# Side-chain swaps in a minibinder for Streptomyces UspA

The target was UspA, a universal stress protein from Streptomyces, and the starting design was a 65-residue minibinder.

Target sequence: MSNGGALGSLVVVGVDGSSSSNAAVVQAAREAQRRRAKLRVVHAFSWPVGPMYAPLDPSPFNRMAHDAAQHAESVAPGVEATGTVMIGGAVSVLTAESRAADLVVVGSRGLGGFIGILLGSTAVSLAAHGECPVLVVREEPDHIGPIVLGVDGSPHGEEAIDFAFAEAALRRTEIVAMHAWLPDYAPAGTGVESAERLLALALAGRREKYPDVVVGQDVVSGETREALIEASRTAQLMVVGARGRGGFSGLLLGSVSQALLHHAHCPVAVVRGKA

Starting binder: MDIELEFVEREDPDFMIFKKPSGILVSAYILPDDGYANLLSENIEDNGGYLGFIPTEELEELEKQ

The two are predicted to dock like this:
């Protein structure tokens, strides 16, 4: 009777019927399948307010959530998917779900967003406020390249490194751990060897923990956001920490993670550090 | 604009930091081809953390103050 899912493993996907949320369902189904996790499909709905409104029949929204769950099971046979409608704003609902989930998945845009130009409010807000890794899915062709992991040596980046290695093990694929630096702006006495050492130190111990994961190290001379966006053109997944090394203290999302959410060409996992 | 913001710092060409009178931080990611910036509040109670789009010119005027 059990479908073999690990006890306590949960992937949550937020849906609103948009094309990017449909893409998110497909990606979430594959994640749940790889993880042997349950998939919870959540549609967040706020009741209209005002003297002219009676409570609405929730049945159409329940059907949308159920249909998305059935679609997930058709894409990823063996995954146990359920559909649920939750009352509230999407960010509030999905942030609450993130407390119990191992991964929350959302589309990059929702219904009614500004035409063609901008990342949707739910995706950026959830990446900032979520309490588990957040996978933001854009309507892009699937890539067969590596998982690309952005590394800057920040202590806030340890969880992102672990996430990337766990994903690579699940996907049976390689990681390219990328560190970008600008030689002209580097402290005196530093060279490419210092950037290579930063990468090696950040990855220390992960080969022992994940002996079957192949990891390449890529030190790039250039601006970090541009290098990672370019790498996303072939990567199957981009993994970054929510914050970087030299960012402004107190921010929940730094400029690199926001740039990738806006401009990446593959799914982006934003992973918040515990400290 | 309707939101009262005080300029704190421009971290890079596309990224500015402001704060509200309450002290809550607001980041502005500038979309250079569009002339707008996307505002993200550090407080989830500010409309889920999303404050919307502001013309970049308005934010740059605050920077000059």
């Amino acid at each position: 009777m059990s479908n073999g899912g690990a006890l306590g493993s949960l992937v949550v996907v937020g849906v609103d019927g948009s094309s990017s949320s449909n893409a998110a369902v497909v990606q979430a189904a594959r994640e749940a399948q790889r993880r042997r996790a349950k998939l919870r499909v959540v549609h967040a709905f706020s009741w209209p307010v005002g003297p002219m409104y009676a409570p609405l029949d929730p049945s159409p929204f329940n059907r949308m959530a159920h249909d998305a769950a059935q679609h997930a099971e058709s894409v990823a046979p063996g995954v146990e998917a359920t559909g649920t409608v939750m009352i509230g704003g999407a960010v509030s609902v999905l942030t609450a779900e993130s407390r119990a989930a191992d991964l929350v998945v959302v589309g990059s845009r929702g219904l009614g967003g500004f035409i063609g130009i901008l990342l949707g409010s739910t995706a950026v807000s959830l990446a900032a406020h979520g309490e588990c890794p957040v996978l933001v899915v854009r309507e892009e062709p699937d890539h067969i390249g590596p998982i690309v992991l952005g590394v800057d040596g920040s202590p806030h980046g340890e969880e992102a490194i672990d996430f990337a290695f766990a994903e690579a093990a699940l996907r049976r694929t390689e990681i390219v751990a990328m560190h970008a630096w600008l030689p002209d702006y580097a402290p005196a006495g530093t060279g490419v060897e210092s950037a290579e050492r930063l990468l090696a130190l950040a990855l220390a111990g992960r080969r022992e923990k994940y002996p079957d994961v192949v990891v390449g190290q890529d030190v790039v001379s250039g601006e970090t956001r541009e290098a990672l966006i370019e790498a996303s053109r072939t990567a199957q997944l981009m993994v970054v920490g929510a914050r970087g090394r030299g960012g402004f203290s107190g921010l929940l999302l730094g400029s690199v993670s926001q740039a990738l959410l806006h401009h990446a060409h593959c799914p982006v996992a934003v992973v918040r550090g515990k400290a | 604009m309707d939101i009262e913001l005080e300029f704190v710092e421009r971290e890079d060409p596309d990224f500015m930091i402001f704060k509200k009178p309450s002290g809550i931080l607001v980041s502005a990611y500038i979309l250079p081809d569009d002339g707008y910036a996307n505002l993200l509040s550090e407080n989830i109670e500010d409309n889920g953390g999303y404050l919307g789009f502001i013309p970049t010119e308005e934010l740059e005027e605050l920077e000059k103050q």

The site on UspA combined helices with a glycine-rich loop carrying the hydrophobic residues F248, L251, L252 and L253. The helices contributed polar groups, including S92, S125, H129, R225, Q258, H262 and H263. The binder met this surface with its beta strands and their connecting loops.

Each variant was made from the best design so far, called the reference, and compared with it. All structures and outcomes here reflect a computational prediction of the interface, and none was measured in a lab.

## 1. F15D

The first swap put aspartate in place of F15, which lay on the binder's second strand against target L251, G254 and S255. Predicted affinity decreased sharply, and no reliable binding pose emerged. Removing the ring and placing a charge beside a leucine probably both carried a cost.

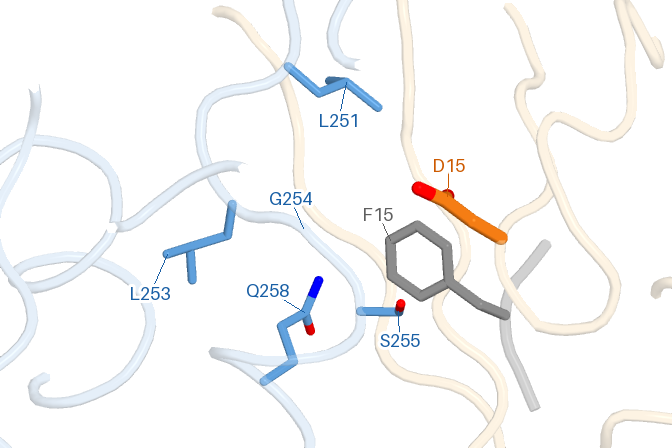
F15D near target L251, G254 and S255, with the old side chain in gray, the new one in orange and target residues in blue. Each close-up shows one of several predicted models, with close polar atoms joined by dashes; a bond that most other predictions lack is treated as absent in the text.

## 2. E42F

The binder's loop residue E42, here changed to phenylalanine, touched target L251 and L252 and hydrogen-bonded to the L252 backbone. The swap was expected to hurt. The complex could not be modelled with confidence, perhaps because a phenyl ring cannot supply that hydrogen bond.

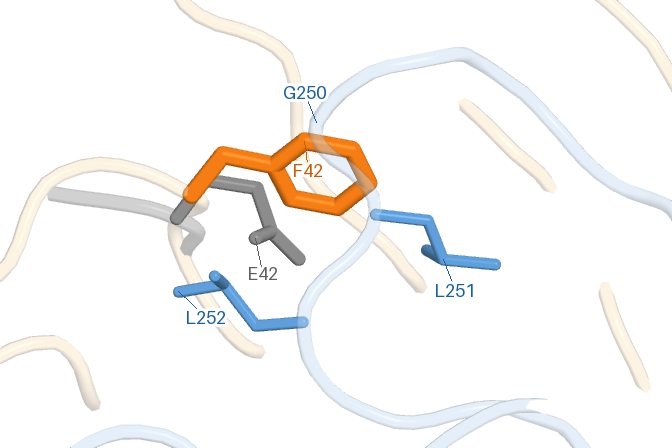
E42F beside target G250, L251 and L252.

## 3. G48Q

Glutamine replaced G48, a binder loop residue whose backbone hydrogen-bonded to target S125. The result was a predicted gain, and this variant became the reference.

Q48 kept the backbone bond, lay against target G89 and V91, and formed hydrogen bonds to the V91 and S92 backbones and the S92 side chain. Binder L40 also gained contact with target S125. The glutamine amide likely satisfied polar groups near the start of a target helix, where backbone NH groups often lack partners.

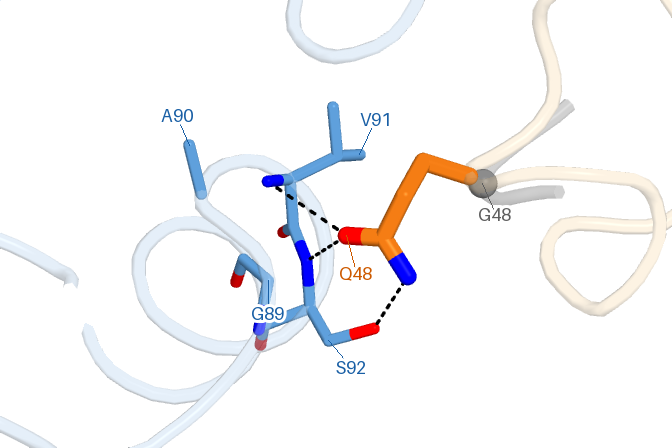
G48Q with target G89, A90, V91 and S92.

## 4. E42F

With Q48 in place, phenylalanine was tried again at binder E42, which still touched target L251 and bonded to the L252 backbone. This brought a large predicted loss. The pose was again uncertain, suggesting that the added contacts at binder position 48 could not make up for this swap.

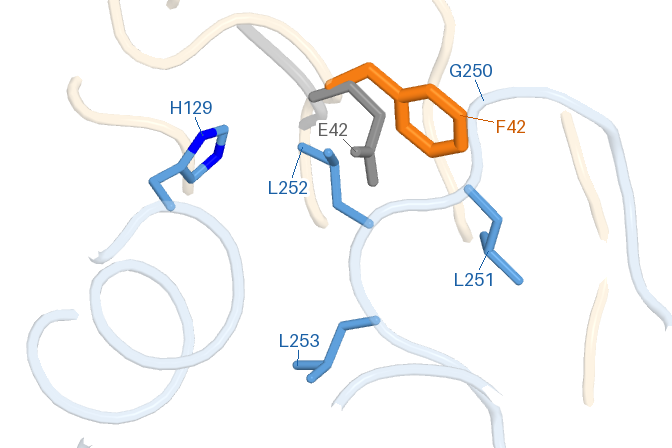
E42F among target H129, L251, L252 and L253.

## 5. Y29Q

On the binder's third strand, Y29 rested against target Q258, A259, H262 and H263, with a hydrogen bond to H263. Changing it to glutamine gave a variant far inferior by the score, with no dependable pose. Glutamine can form hydrogen bonds, but it probably could not cover this helix face as a broad ring does.

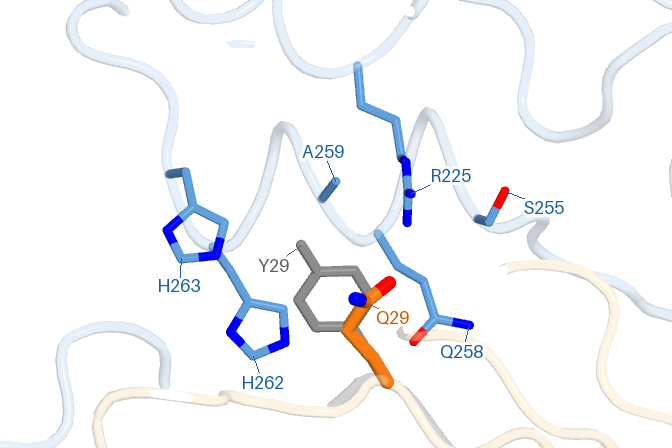
Y29Q near target Q258, A259, H262 and H263.

## 6. D12Y and N43L

Two swaps came together. Tyrosine replaced D12 on the binder's first strand, which made a salt bridge with target R225 and a hydrogen bond to S255. Leucine replaced binder loop residue N43, which only grazed target H129.

Predicted affinity fell steeply, and the binder's placement became unclear. Losing the charge pair is a plausible cause, though neither swap was tested alone.

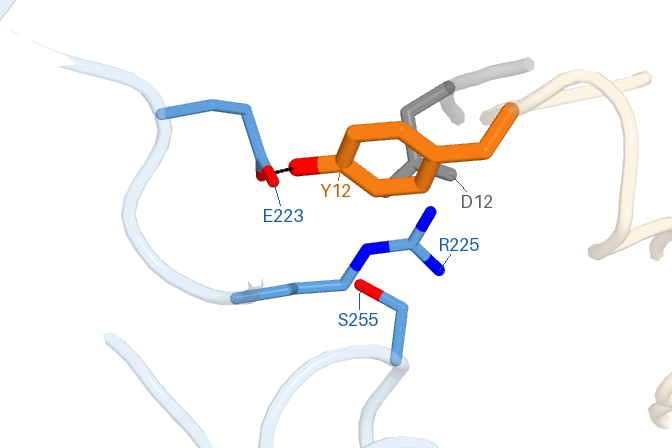
D12Y with target E223, R225 and S255.

## 7. S27M

S27, on the binder's third strand, hydrogen-bonded to target Q258. Methionine in its place was expected to hurt badly. There was no trustworthy pose to inspect, but the longer side chain may have crowded the interface while giving up the hydroxyl's bond.

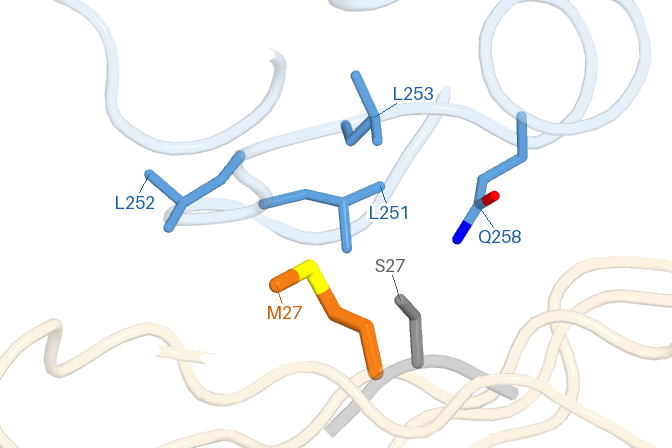
S27M beside target L251, L252, L253 and Q258.

## 8. Y29S

This variant put serine at binder Y29, the ring lying across target Q258, A259, H262 and H263. The predicted loss was large, and the complex had no convincing arrangement. As with glutamine, a polar group seemed a poor substitute for an aromatic surface.

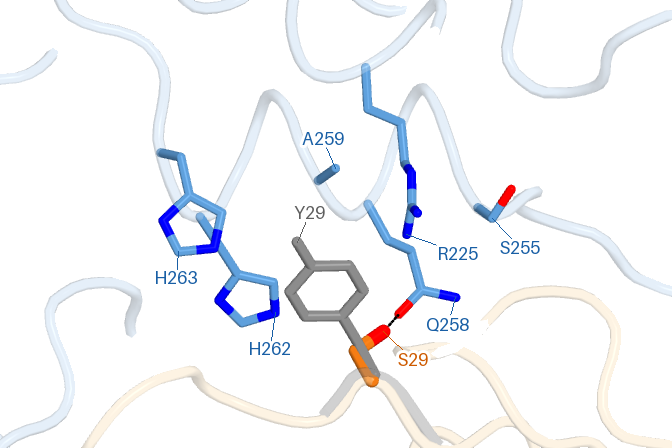
Y29S with target Q258, A259, H262 and H263.

## 9. F15G

Glycine replaced binder F15, which in this reference touched target L251, G254, S255 and Q258. Predicted affinity decreased.

G15 made no consistent contact with UspA, and other positions changed too. Binder L25 lost target L251, binder S27 lost its bond to target Q258, and binder Y29 traded target H262 for S255. The phenyl ring may therefore have helped seat the neighbouring strand as well as making its own contacts.

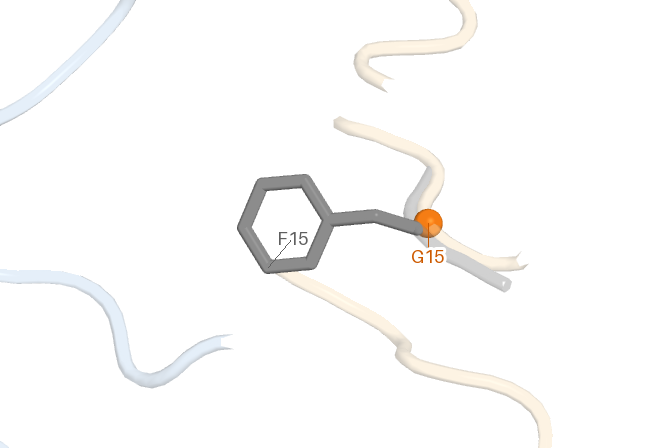
F15G with the old binder overlaid on the new pose, and no target residue near enough to draw.

## 10. E42L

Leucine was next at binder E42, the hydrogen-bond partner of the target's L252 backbone. By the score, the variant was far inferior, and its pose was unresolved. Although leucine might seem a natural match for target L251 and L252, the polar backbone apparently mattered more here.

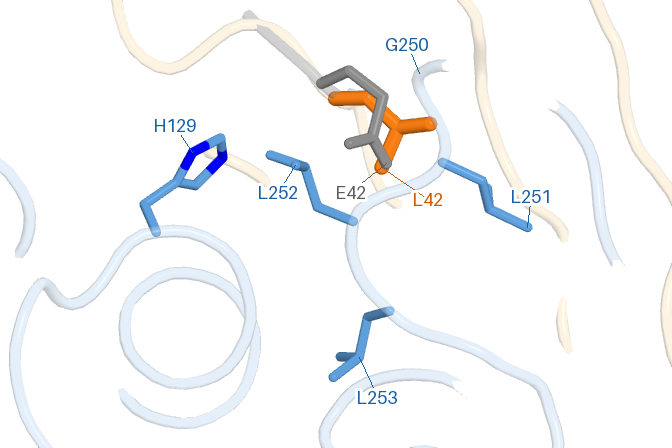
E42L near target H129, L251, L252 and L253.

## 11. D12E and P32E

Glutamate replaced both binder D12, which paired with target R225 and bonded to S255, and binder P32, a loop residue with no lasting target contact. Predicted affinity increased, and both swaps passed into the reference.

E12 kept the salt bridge and lay against target R225, but lost the S255 bond. Binder E32 still made no regular contact. A longer reach toward the arginine may have helped, as might a change in the binder's loop or overall charge, so neither swap can take the credit alone.

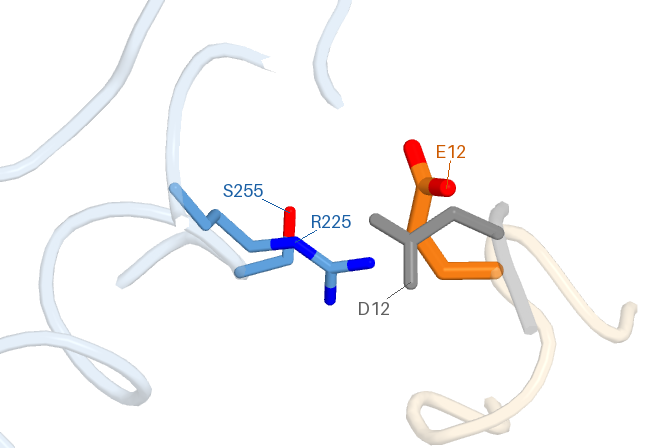
D12E beside target R225 and S255.

## 12. Y29F

Swapping binder Y29 for phenylalanine removed just the hydroxyl from the residue that hydrogen-bonded to target H263. Predicted affinity was essentially unchanged, and the reference kept tyrosine. F29 lost the bond but still covered target Q258, A259, H262 and H263. Together with the glutamine and serine variants, this pointed to the ring as the important part.

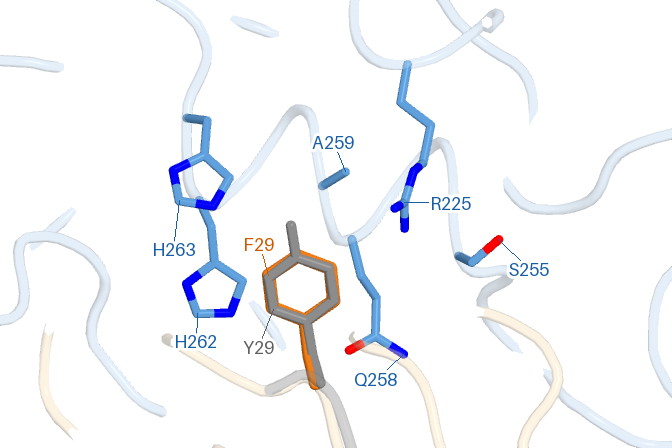
Y29F alongside target Q258, A259, H262 and H263.

## 13. E42D

Binder E42, still touching target L251 and bonded to the L252 backbone, was shortened to aspartate. The swap was expected to help and was carried into the reference.

D42 kept the same contacts, including the hydrogen bond, while binder S27 gained contact with target L251. The shorter acid may have let the binder sit closer, or held the bond with less flexibility to give up.

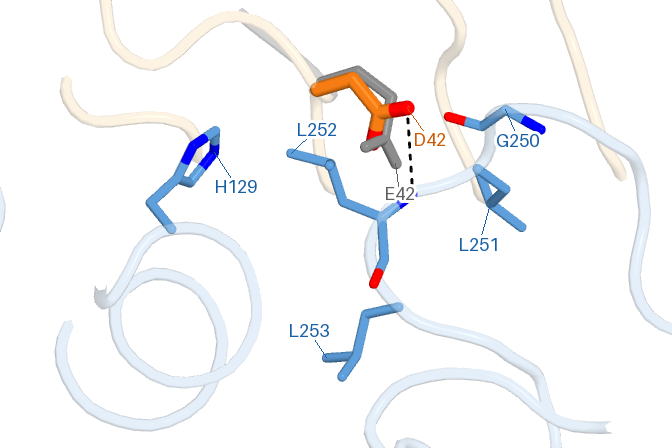
E42D with target H129, L251, L252 and L253.

## 14. I17M

Methionine replaced I17, which sat on the binder's second strand against target F248 and L251. A predicted loss followed. M17 touched the same residues, so the contacts do not explain the result. Isoleucine's branched shape may simply suit a strand better.

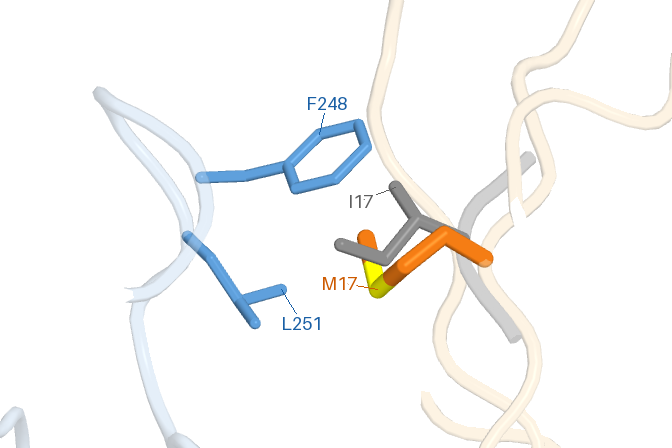
I17M beside target F248 and L251.

## 15. D42L

Leucine took the place of binder D42, which touched target L251 and L252 and bonded to the L252 backbone. Predicted affinity decreased greatly, and no clear pose remained. As in the earlier nonpolar swaps here, the likely cause was the loss of a partner for the target backbone.

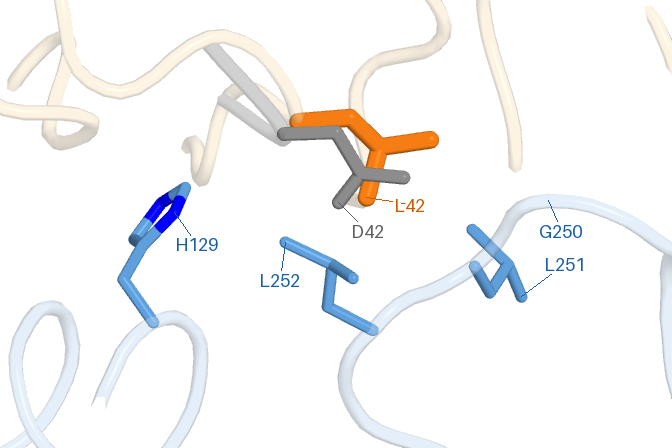
D42L near target H129, G250, L251 and L252.

## The final design and what UspA wants

The best design was variant 13, which carried D12E, P32E, E42D and G48Q. It was far superior to the start by the score, and its interface was predicted with confidence.

Final binder: MDIELEFVEREEPDFMIFKKPSGILVSAYILEDDGYANLLSDNIEDNQGYLGFIPTEELEELEKQ

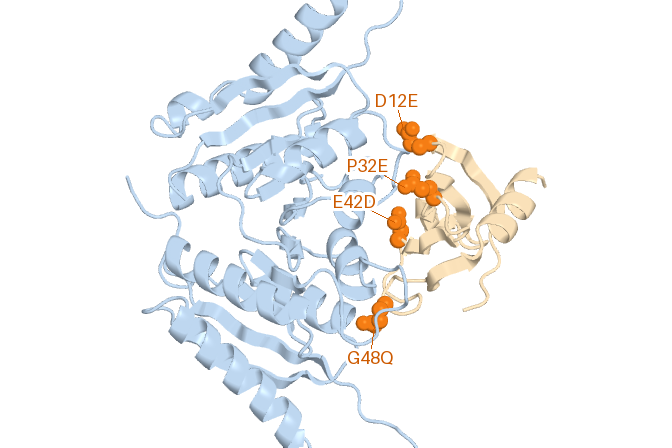
The whole final complex, with UspA in pale blue, the binder in pale orange and side chains that differ from the start as orange spheres.

The predictions favor a hydrophobic center on the binder: F15 against target L251, I17 against target F248 and L251, and tyrosine or phenylalanine at position 29 over target H262 and H263. Binder V8, L25, L40 and I44 added further nonpolar contacts but were never varied.

Around that center, they favor well-placed polar groups. These include binder Q48 reaching target V91 and S92, an acid at position 42 (preferably aspartate) for the target's L252 backbone, and the small S27 beside target Q258. Acidic residues also appear to suit target R225, though position 12 was never changed alone. In the final model, binder D14 held that salt bridge, while binder E12 only rested against R225 and sat near the like-charged target E223.

The predictions argue against removing the rings at binder positions 15 and 29, putting methionine at 17 or 27, and making position 42 hydrophobic. Even beside a run of target leucines, they favor a side chain that can hydrogen-bond to the backbone.